# Maturing an Antibody Fv Against a Bacterial Cupin Protein, One Step at a Time

A phenylalanine on a loop, just ahead of a short helix, is the most distinctive feature of this site: a greasy aromatic ring with two acidic residues close by in the same loop. It belongs to a bacterial cupin domain-containing protein, the target here. Cupins are named for their barrel-shaped fold.

Target sequence: MSVFPDIVRRLPEAGLSIDGLTIHISHSDTHEVWFLHSEAPVDYPPHAHSAQWGIVLTGEIEITMQGKRRCFAKGDSYYLPEGVEHSVKMSAGYAEIIFVNEPDFLGRTAAASRAID

Starting antibody Fv, heavy chain (HC) and light chain (LC): VH: DVQLQESGPSLVKPSQTLSLTCSVTGDSIDNLDLSWIRKFPGNRLEYMGYVNDSDRTAYNPSLKSRISITRDTSKNQYYLDLNSVTTEDTATYYCANWVTDYWGQGTLVTVSA VL: DIVLTQSPATLSVTPGNSVSLSCRASQSVSISLHWYQQKSHESPRLLIKYAKTLASGIPSRFRGRGRGTRFRLSINSVETEDFGMYFCQQVLFLLLTFGGGTKLEIK

Predicted complex (target, then binder):
Amino acid sequence: MSVFPDIVRRLPEAGLSIDGLTIHISHSDTHEVWFLHSEAPVDYPPHAHSAQWGIVLTGEIEITMQGKRRCFAKGDSYYLPEGVEHSVKMSAGYAEIIFVNEPDFLGRTAAASRAID
Amino acid sequence: DVQLQESGPSLVKPSQTLSLTCSVTGDSIDNLDLSWIRKFPGNRLEYMGYVNDSDRTAYNPSLKSRISITRDTSKNQYYLDLNSVTTEDTATYYCANWVTDYWGQGTLVTVSA
Amino acid sequence: DIVLTQSPATLSVTPGNSVSLSCRASQSVSISLHWYQQKSHESPRLLIKYAKTLASGIPSRFRGRGRGTRFRLSINSVETEDFGMYFCQQVLFLLLTFGGGTKLEIK
């Protein structure tokens, strides 16, 4: 069950290939805001990207960075610097809001896909 | 230091299952995520899938109905099974860690009637 | 799926000259792009990780740059050992994808 209101759920969705994971995206010229919900657990392998700030709305996320595990739950926030390799595990029913410091990331692709329909 | 070695048959008939083993030395696979990758004639690389340290898998959608990647931590080995092969599955098969900075030497598998 | 388009397909160069290879992604992969070299009968060799970081043991004549959808690999003063295939790989989104490759050959 999504914690996001209808105004968020009407935003374009990213076309990711992870089952049960939904990301609604608000994009701008400088950044994207992701509204992420996962129905099932997610176990995402080590990766790195642009800087990311997240705030947990429901459930838990475990972030492993440089060999250290940190767990964040409802009301917690976390920051991932650009280029720092990390892996994540999300609990079933997990939800968060993410600020990504990259303007042409998932939002551009999602918008382009809808336009072609 | 981590070393990866593929083994298995070099010839498989169409409609059979291709089964390969990746043997790991120099570290326990408890700490590794492993990928299978293949290179077709003509130098195209295809990522086939992976298994992580919690036995969770992700497979290339083009292979999803035919592929299985498993491991046996007691033998420090990973396995690839690819069902119902055709001649289009002829390729050199590699195992590699997740970020692909350790690769096995590869094993050529020919699928021929 | 994320498609990586490498260009040119083949690049002929005289040793001592410099070259630049392109990789274009169908959508942004941020900095999460690796470059590999593969010579005949060898396994791929990681050259550049995360767009610009040299892998261990790789000569400084290799340089990566780019972000988002456009990436380049430069080889300054090509040596005879550099001829072979070069592949880009996106490593951000699951089911990592490879480019079609660029063959670097002697002119």

Residues are numbered sequentially along each chain, not by an antibody scheme. All structures and outcomes here were computed, not measured, so any effect on binding is a prediction that may prove mistaken.

That phenylalanine is target Phe105. In the starting model, LC Ser28, Ser30 and Leu92 packed against it, while LC Phe93 covered target Leu16 and Leu106. LC Arg67 paired with target Glu82 and Glu102. The heavy chain sat on another patch, where HC Asn52 and Arg56 met target Asp43 and HC Trp98 lay on Pro45 and Pro46. Each step below altered the running best, which was replaced only when a variant was predicted to bind better.

## Step 1: HC Asp33Gln/LC Ser28Pro/LC Leu92Pro

With HC Asp33Gln/LC Ser28Pro/LC Leu92Pro, predicted binding was unchanged, and the starting design remained the running best. In CDR-H1, HC Asp33 had only grazed target Pro46, whereas Gln33 packed on Pro45. In CDR-L1, LC Ser28 lost its hydrogen bond to the backbone of Asp104 and its packing on Phe105; Pro28 rested on Asp104 and Arg108 instead. In CDR-L3, Pro92 kept little of Leu92's contact with Tyr44, His49 and Phe105. New heavy-chain contacts may have offset these light-chain losses.

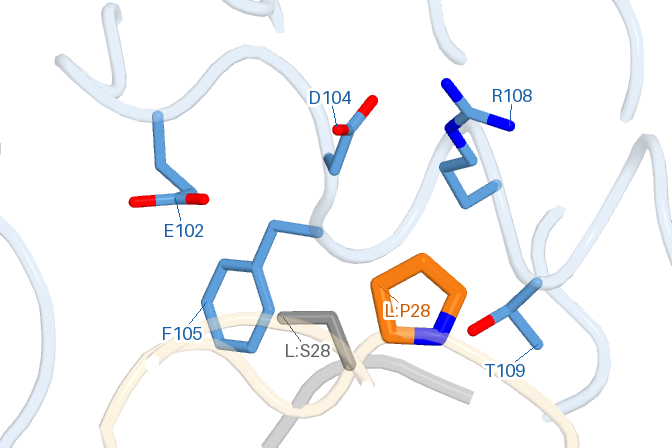
Close-up of LC Ser28Pro: old side chain gray, new one orange, and target Glu102, Asp104, Phe105, Arg108 and Thr109 blue. Throughout, dashed lines are the polar contacts of just the one model drawn; the text goes by what most predictions agree on, which may be fewer bonds.

## Step 2: LC Leu92Gly/LC Phe93Tyr

The pair LC Leu92Gly/LC Phe93Tyr was expected to reduce affinity, so it was not kept. Both residues sit in CDR-L3. Gly92 preserved the backbone hydrogen bond to target Tyr44 but had no side chain to pack on His49 and Phe105. Tyr93 exchanged Phe93's packing on Leu16 and Leu106 for a hydrogen bond to Thr109. The likely cost was lost hydrophobic contact, though the step cannot say which mutation mattered more.

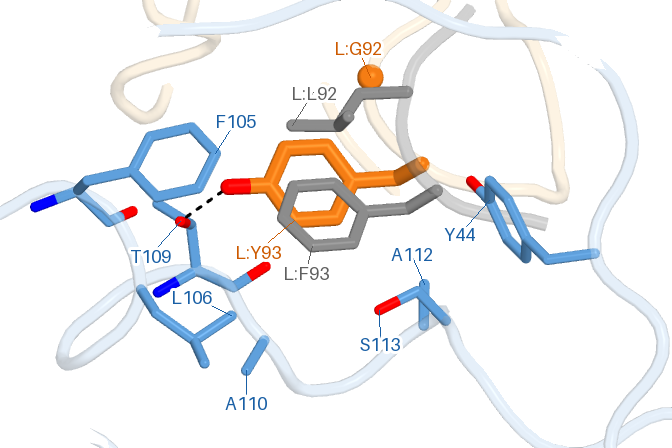
Close-up of LC Leu92Gly/LC Phe93Tyr near target Tyr44, Phe105, Leu106, Thr109, Ala110, Ala112 and Ser113.

## Step 3: HC Val99Arg/LC Ser32Asn

For HC Val99Arg/LC Ser32Asn, predicted binding was improved, and both mutations entered the running best. HC Val99, in CDR-H3, had made only marginal contact with target Glu85; Arg99 formed a salt bridge with it. In CDR-L1, LC Asn32 kept Ser32's hydrogen bond to the backbone of Ala48. HC Asp53 also gained a salt bridge with Lys89, while LC Ser30 lost its hydrogen bond to Ser50. Opposite charges at Glu85 offer a plausible reason for the gain, but the two mutations were not separated.

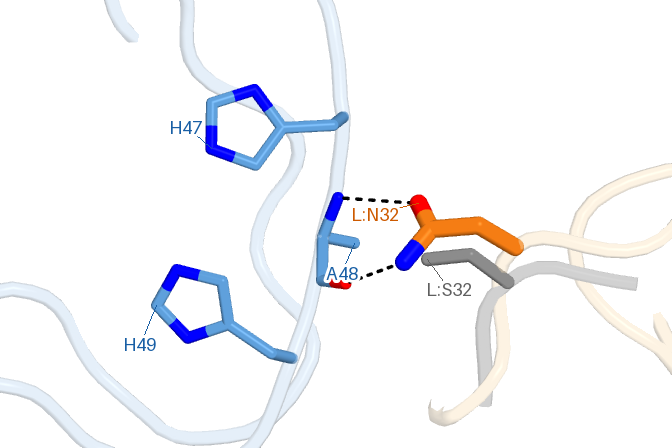
Close-up of LC Ser32Asn near target His47, Ala48 and His49.

## Step 4: HC Ser54Tyr/LC Gln27Leu

Next came HC Ser54Tyr/LC Gln27Leu, for which predicted binding was reduced; the running best stood. In CDR-H2, HC Ser54 had hydrogen-bonded to target Lys89, and Tyr54 packed on that lysine without the hydrogen bond. In CDR-L1, LC Gln27 had both hydrogen-bonded to and packed on Thr109, where Leu27 made only slight contact. LC Ser28 also lost its packing on Phe105. Swapping polar partners for bulkier or greasier ones probably hurt, at one position or both.

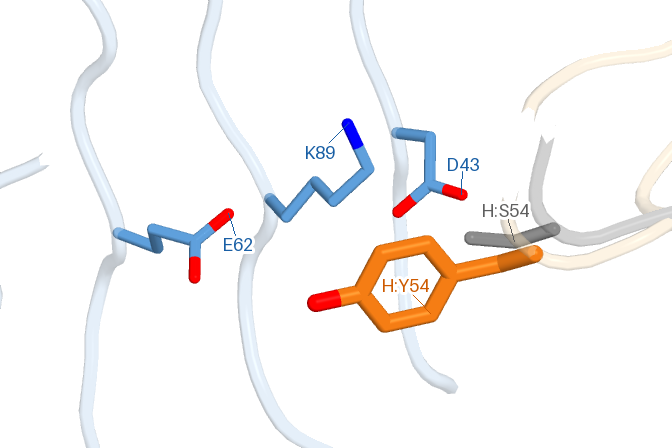
Close-up of HC Ser54Tyr near target Asp43, Glu62 and Lys89.

## Step 5: HC Thr100Gly

The single mutation HC Thr100Gly was expected to enhance affinity, and it joined the running best. This CDR-H3 residue had no lasting contact with the target either as threonine or as glycine. The contacts therefore do not explain the result. Glycine is smaller and more flexible, which may have suited the loop, but that remains a guess. Because nothing else changed, the predicted gain does belong to this mutation.

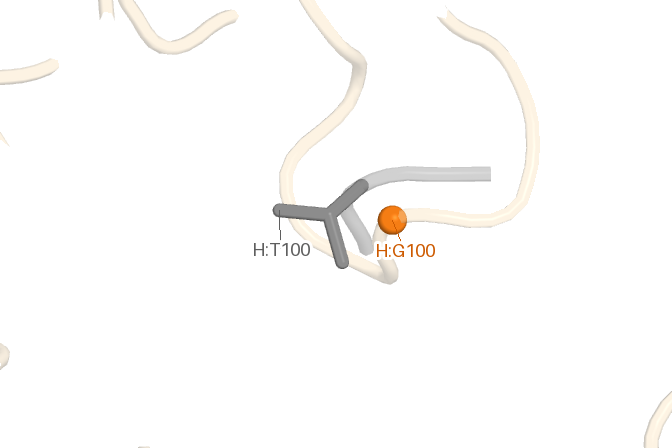
Close-up of HC Thr100Gly, where no target residue is close enough to be drawn.

## Step 6: HC Asp33Trp/LC Val91Ile

With HC Asp33Trp/LC Val91Ile, predicted binding was improved, and both were carried forward. HC Asp33 had merely brushed target Pro46, but Trp33 packed across Asp43, Tyr44, Pro45 and Pro46. In CDR-L3, LC Val91 had touched Pro46 and His47 lightly; the slightly larger Ile91 packed on His47. Neighboring HC Asn31 gained packing on Thr64 and a hydrogen bond to Ser87. A large aromatic side chain suits a surface of prolines and tyrosine, which may account for much of the gain, though Ile91 could have contributed.

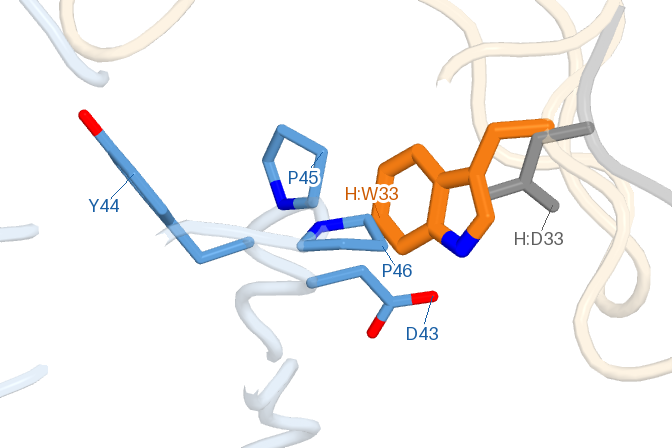
Close-up of HC Asp33Trp near target Asp43, Tyr44, Pro45 and Pro46.

## Step 7: HC Trp33Gln/LC Ile31Leu/LC Tyr50Ile

The combination HC Trp33Gln/LC Ile31Leu/LC Tyr50Ile left predicted binding reduced, and it was dropped. Gln33 packed only on target Pro45, giving up the rest of the tryptophan's surface. LC Leu31, in CDR-L1, moved from Ala48 to His49. In CDR-L2, LC Tyr50 had packed on His47, Ala48 and Glu85 and hydrogen-bonded to Glu85; Ile50 kept only Ala48. HC Asn31 lost its contacts with Thr64 and Ser87, and HC Asp53 its salt bridge with Arg69. The loss of two aromatic side chains is a reasonable suspect, but their shares are unknown.

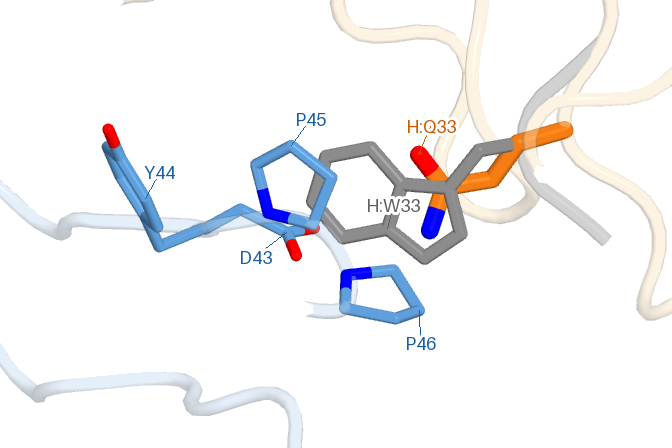
Close-up of HC Trp33Gln near target Asp43, Tyr44, Pro45 and Pro46.

## Step 8: HC Arg56His/LC Tyr50Lys

Then HC Arg56His/LC Tyr50Lys was tried, and predicted binding was strongly reduced; the running best was unaltered. In CDR-H2, HC Arg56 had formed a salt bridge with target Asp43 and packed on it and Pro41. His56 kept packing and a hydrogen bond at Asp43, but no salt bridge. LC Lys50 lay near Ala48, Gly83 and Glu85 without a firm contact, despite a charge opposite to Glu85's. HC Asp53 lost its salt bridge with Lys89 as well. Weaker charge pairing and a missing aromatic ring may both have contributed.

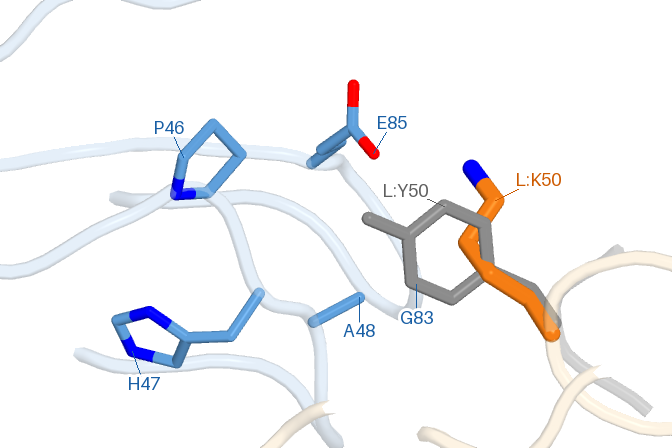
Close-up of LC Tyr50Lys near target Pro46, His47, Ala48, Gly83 and Glu85.

## Step 9: HC Ser54Glu/LC Leu95Pro

For HC Ser54Glu/LC Leu95Pro, predicted binding was unchanged, so the running best was retained. HC Glu54 replaced the serine's hydrogen bond to target Lys89 with a salt bridge and packing, but it also brought negative charge near Asp43 and Glu62. LC residue 95, in CDR-L3, had no steady target contact before or after. Nearby, LC Leu94 lost its packing on Tyr44 and Pro45. Attraction to the lysine may have been offset by repulsion from the acids.

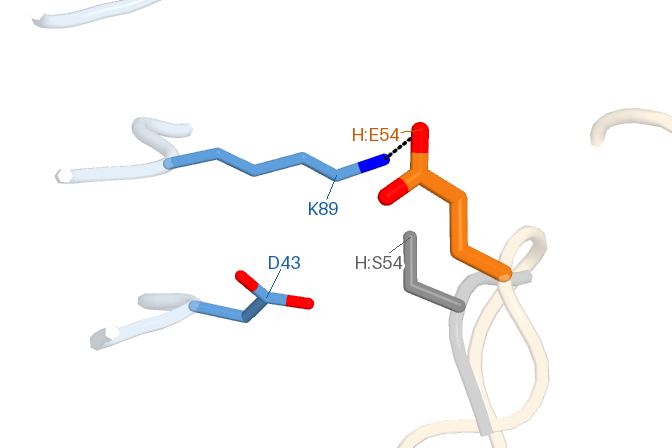
Close-up of HC Ser54Glu near target Asp43 and Lys89.

## Step 10: HC Asp53Glu

HC Asp53Glu, tested alone in CDR-H2, was expected to leave affinity unchanged, and the running best kept its aspartate. Asp53 had formed salt bridges with target Arg69 and Lys89; Glu53 held only the one with Lys89. Some packing by HC Asn31, Trp33 and Arg99 also disappeared. Since both side chains are negatively charged, the preserved pairing with Lys89 may explain why so little changed.

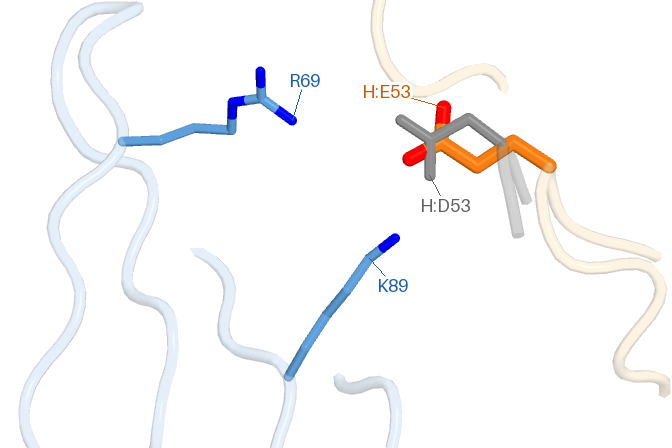
Close-up of HC Asp53Glu near target Arg69 and Lys89.

## Step 11: LC Ser30Thr/LC Phe93Ser

With LC Ser30Thr/LC Phe93Ser, predicted binding was reduced, and neither mutation was kept. LC Thr30, in CDR-L1, packed on target Glu102 and Phe105 but lost the serine's hydrogen bond to Glu102. Ser93 gave up Phe93's packing on Leu16 and Leu106, leaving a faint contact with Tyr44. LC Asn32 and Ile91 also lost packing on His47. A small polar side chain is a poor match for two leucines, a likely but unisolated cause.

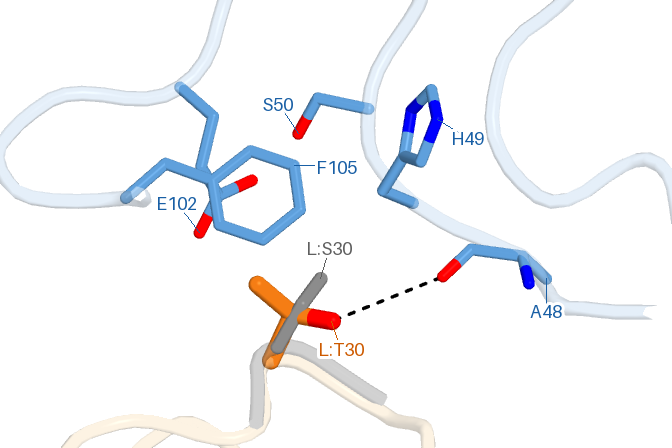
Close-up of LC Ser30Thr near target Ala48, His49, Ser50, Glu102 and Phe105.

## Step 12: LC Asn32Tyr/LC Leu92Ser

LC Asn32Tyr/LC Leu92Ser followed, and it was expected to reduce affinity sharply; the running best was unchanged. The modelled antibody shifted on the target. LC Tyr32 packed on Phe105 but lost the asparagine's hydrogen bond to the backbone of Ala48 and its packing on His47. Ser92 lost the backbone hydrogen bond to Tyr44 and the leucine's packing on His47 and Phe105. LC Ser30 lost its contacts with Glu102 and Phe105. The bulkier Tyr32 may have forced the shift, although Ser92 could share the blame.

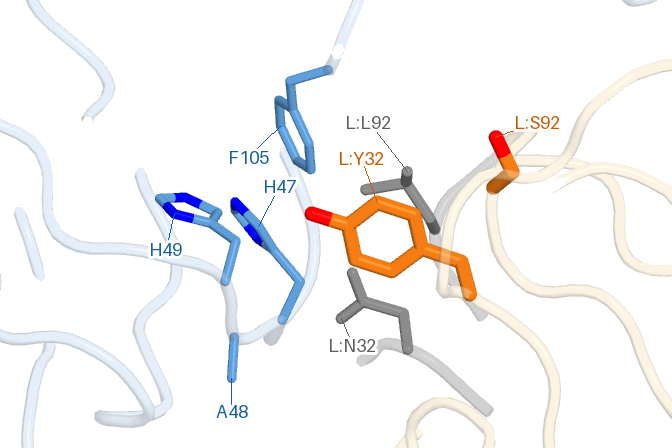
Close-up of LC Asn32Tyr/LC Leu92Ser near target His47, Ala48, His49 and Phe105.

## Step 13: LC Ala55Val/LC Leu92Phe/LC Leu96Pro

For LC Ala55Val/LC Leu92Phe/LC Leu96Pro, predicted binding was improved, and all three mutations entered the running best. LC Phe92 retained the backbone hydrogen bond to target Tyr44 and the packing on His47 and Phe105, and it added Leu16. Residues 55, in CDR-L2, and 96, in CDR-L3, had no steady target contact before or after. The larger aromatic side chain is the only change with a visible contact gain, but the other two may have helped indirectly.

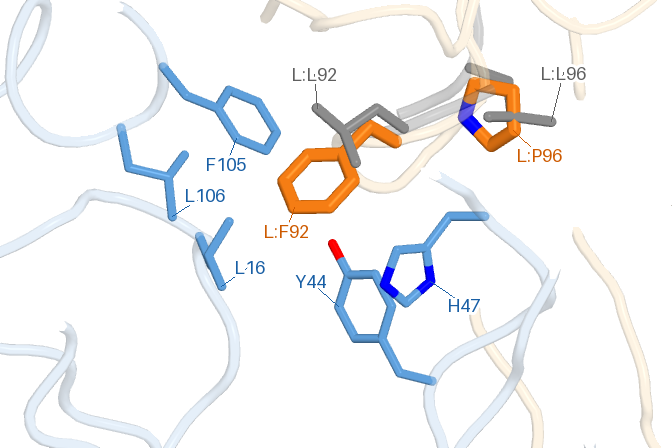
Close-up of LC Leu92Phe/LC Leu96Pro near target Leu16, Tyr44, His47, Phe105 and Leu106.

## Step 14: HC Asn52Glu/LC Ile91Leu

The pair HC Asn52Glu/LC Ile91Leu left predicted binding reduced, and it was set aside. In CDR-H2, HC Asn52 had hydrogen-bonded to target Asp43; Glu52 placed a like charge beside it. LC Leu91 lost Ile91's packing on His47 and only skimmed Pro46. HC Asp53 lost its salt bridge with Arg69, and HC Ser54 its hydrogen bond to Lys89. Repulsion between Glu52 and Asp43 is the simplest explanation, with some doubt left by Leu91.

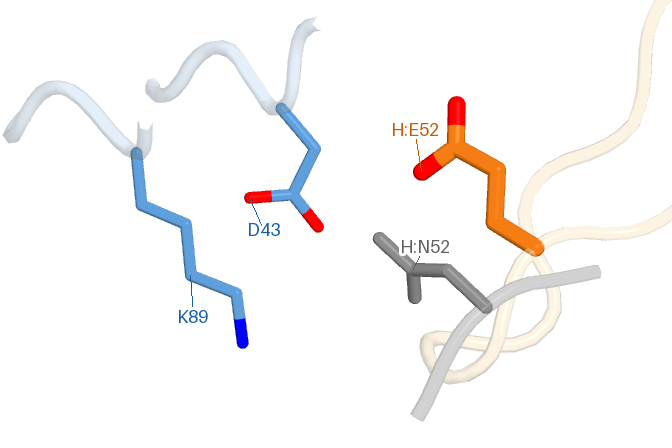
Close-up of HC Asn52Glu near target Asp43 and Lys89.

## Step 15: LC Ser30Tyr/LC Phe93Val

With LC Ser30Tyr/LC Phe93Val, predicted binding was strongly reduced, so the running best stayed put. LC Tyr30 gained much: packing on target Ala48, His49, Ser50 and Phe105, plus hydrogen bonds to Ser50 and Glu82. However, it lost the hydrogen bond to Glu102, and LC Ser28 lost its contacts with Asp104 and Phe105. Val93 barely reached Leu16 and no longer packed on Leu106. The new contacts evidently did not compensate in the prediction, perhaps because the smaller Val93 left the leucines poorly covered.

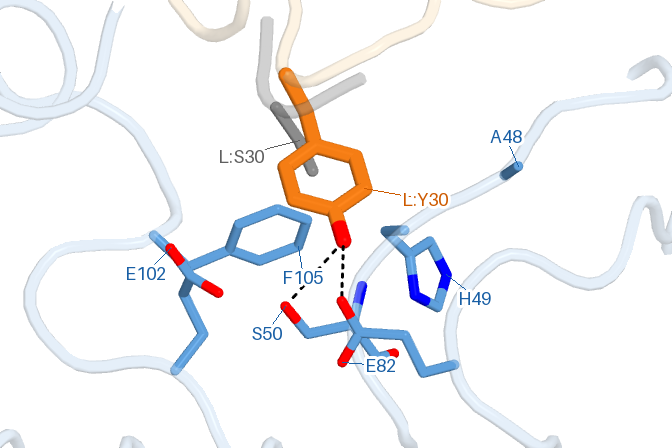
Close-up of LC Ser30Tyr near target Ala48, His49, Ser50, Glu82, Glu102 and Phe105.

## Step 16: LC Ser28Thr/LC Asn32Asp/LC Tyr50Phe

LC Ser28Thr/LC Asn32Asp/LC Tyr50Phe was expected to reduce affinity greatly, and none of it was kept. LC Thr28 packed on target Thr109, losing the serine's hydrogen bond to the backbone of Asp104 and its packing on Phe105. Asp32 kept the hydrogen bond to the backbone of Ala48 and packed on His47. Phe50 still packed on His47, Ala48 and Glu85 but, lacking a hydroxyl, lost the hydrogen bond to Glu85. Lost polar contacts probably mattered, though three simultaneous mutations prevent a clear assignment.

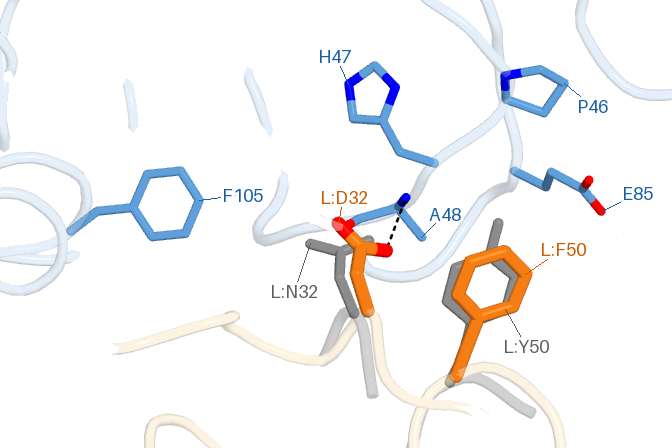
Close-up of LC Asn32Asp/LC Tyr50Phe near target Pro46, His47, Ala48, Glu85 and Phe105.

## The final design

The overall best was the design reached with LC Ala55Val/LC Leu92Phe/LC Leu96Pro. It also carried HC Asp33Trp, Val99Arg and Thr100Gly, and LC Ser32Asn and Val91Ile. Its predicted binding was far better than the starting design's, and its interface was modelled with confidence.

Final design, heavy chain and light chain: VH: DVQLQESGPSLVKPSQTLSLTCSVTGDSIDNLWLSWIRKFPGNRLEYMGYVNDSDRTAYNPSLKSRISITRDTSKNQYYLDLNSVTTEDTATYYCANWRGDYWGQGTLVTVSA VL: DIVLTQSPATLSVTPGNSVSLSCRASQSVSINLHWYQQKSHESPRLLIKYAKTLVSGIPSRFRGRGRGTRFRLSINSVETEDFGMYFCQQIFFLLPTFGGGTKLEIK

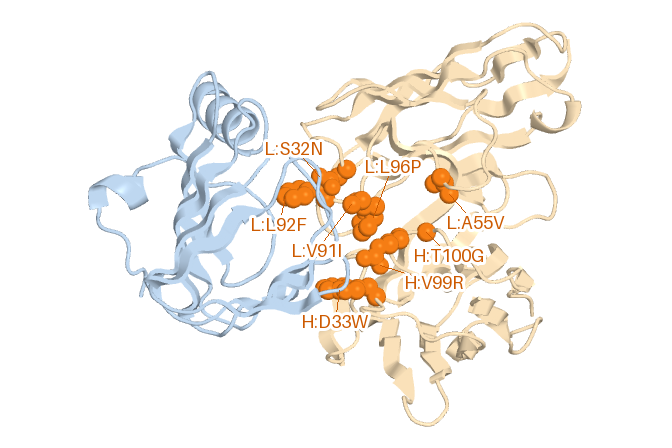
The whole final complex, with the target pale blue, the binder pale orange and the side chains that differ from the start shown as orange spheres.

## What this target wants from a binder

The predictions favor a heavy chain that matches charge around a greasy center. HC position 33 favors a broad aromatic over target Tyr44, Pro45 and Pro46; glutamine never brought a gain there. HC 56 and 99 favor arginine, facing Asp43 and Glu85. HC 53 favors an acid facing Lys89, and aspartate and glutamate scored alike. HC 52 favors a neutral polar residue, since an acid there sits against Asp43. HC 54 seems to favor a small or acidic residue over a bulky aromatic. Glycine at HC 100 is the only gain isolated to one mutation, and its cause is unclear.

On the light chain, positions 92 and 93 favor large hydrophobic side chains for Leu16, Leu106 and Phe105. Every replacement of Phe93 came with reduced predicted binding, always alongside another mutation. Position 50 favors tyrosine, which combines packing with a hydrogen bond to Glu85; isoleucine, lysine and phenylalanine each lost that bond in weaker combinations. Asparagine looks best at position 32, and isoleucine at 91, though neither was tested alone. Serine at 28 and 30 makes useful polar contacts near Phe105, but the evidence for keeping it is mixed with changes elsewhere.

What to avoid, on these predictions, is acid beside Asp43, small or polar side chains facing the leucines, and bulk at LC 32. New contacts alone are no guarantee: LC Tyr30 gained several in a variant predicted to bind much worse.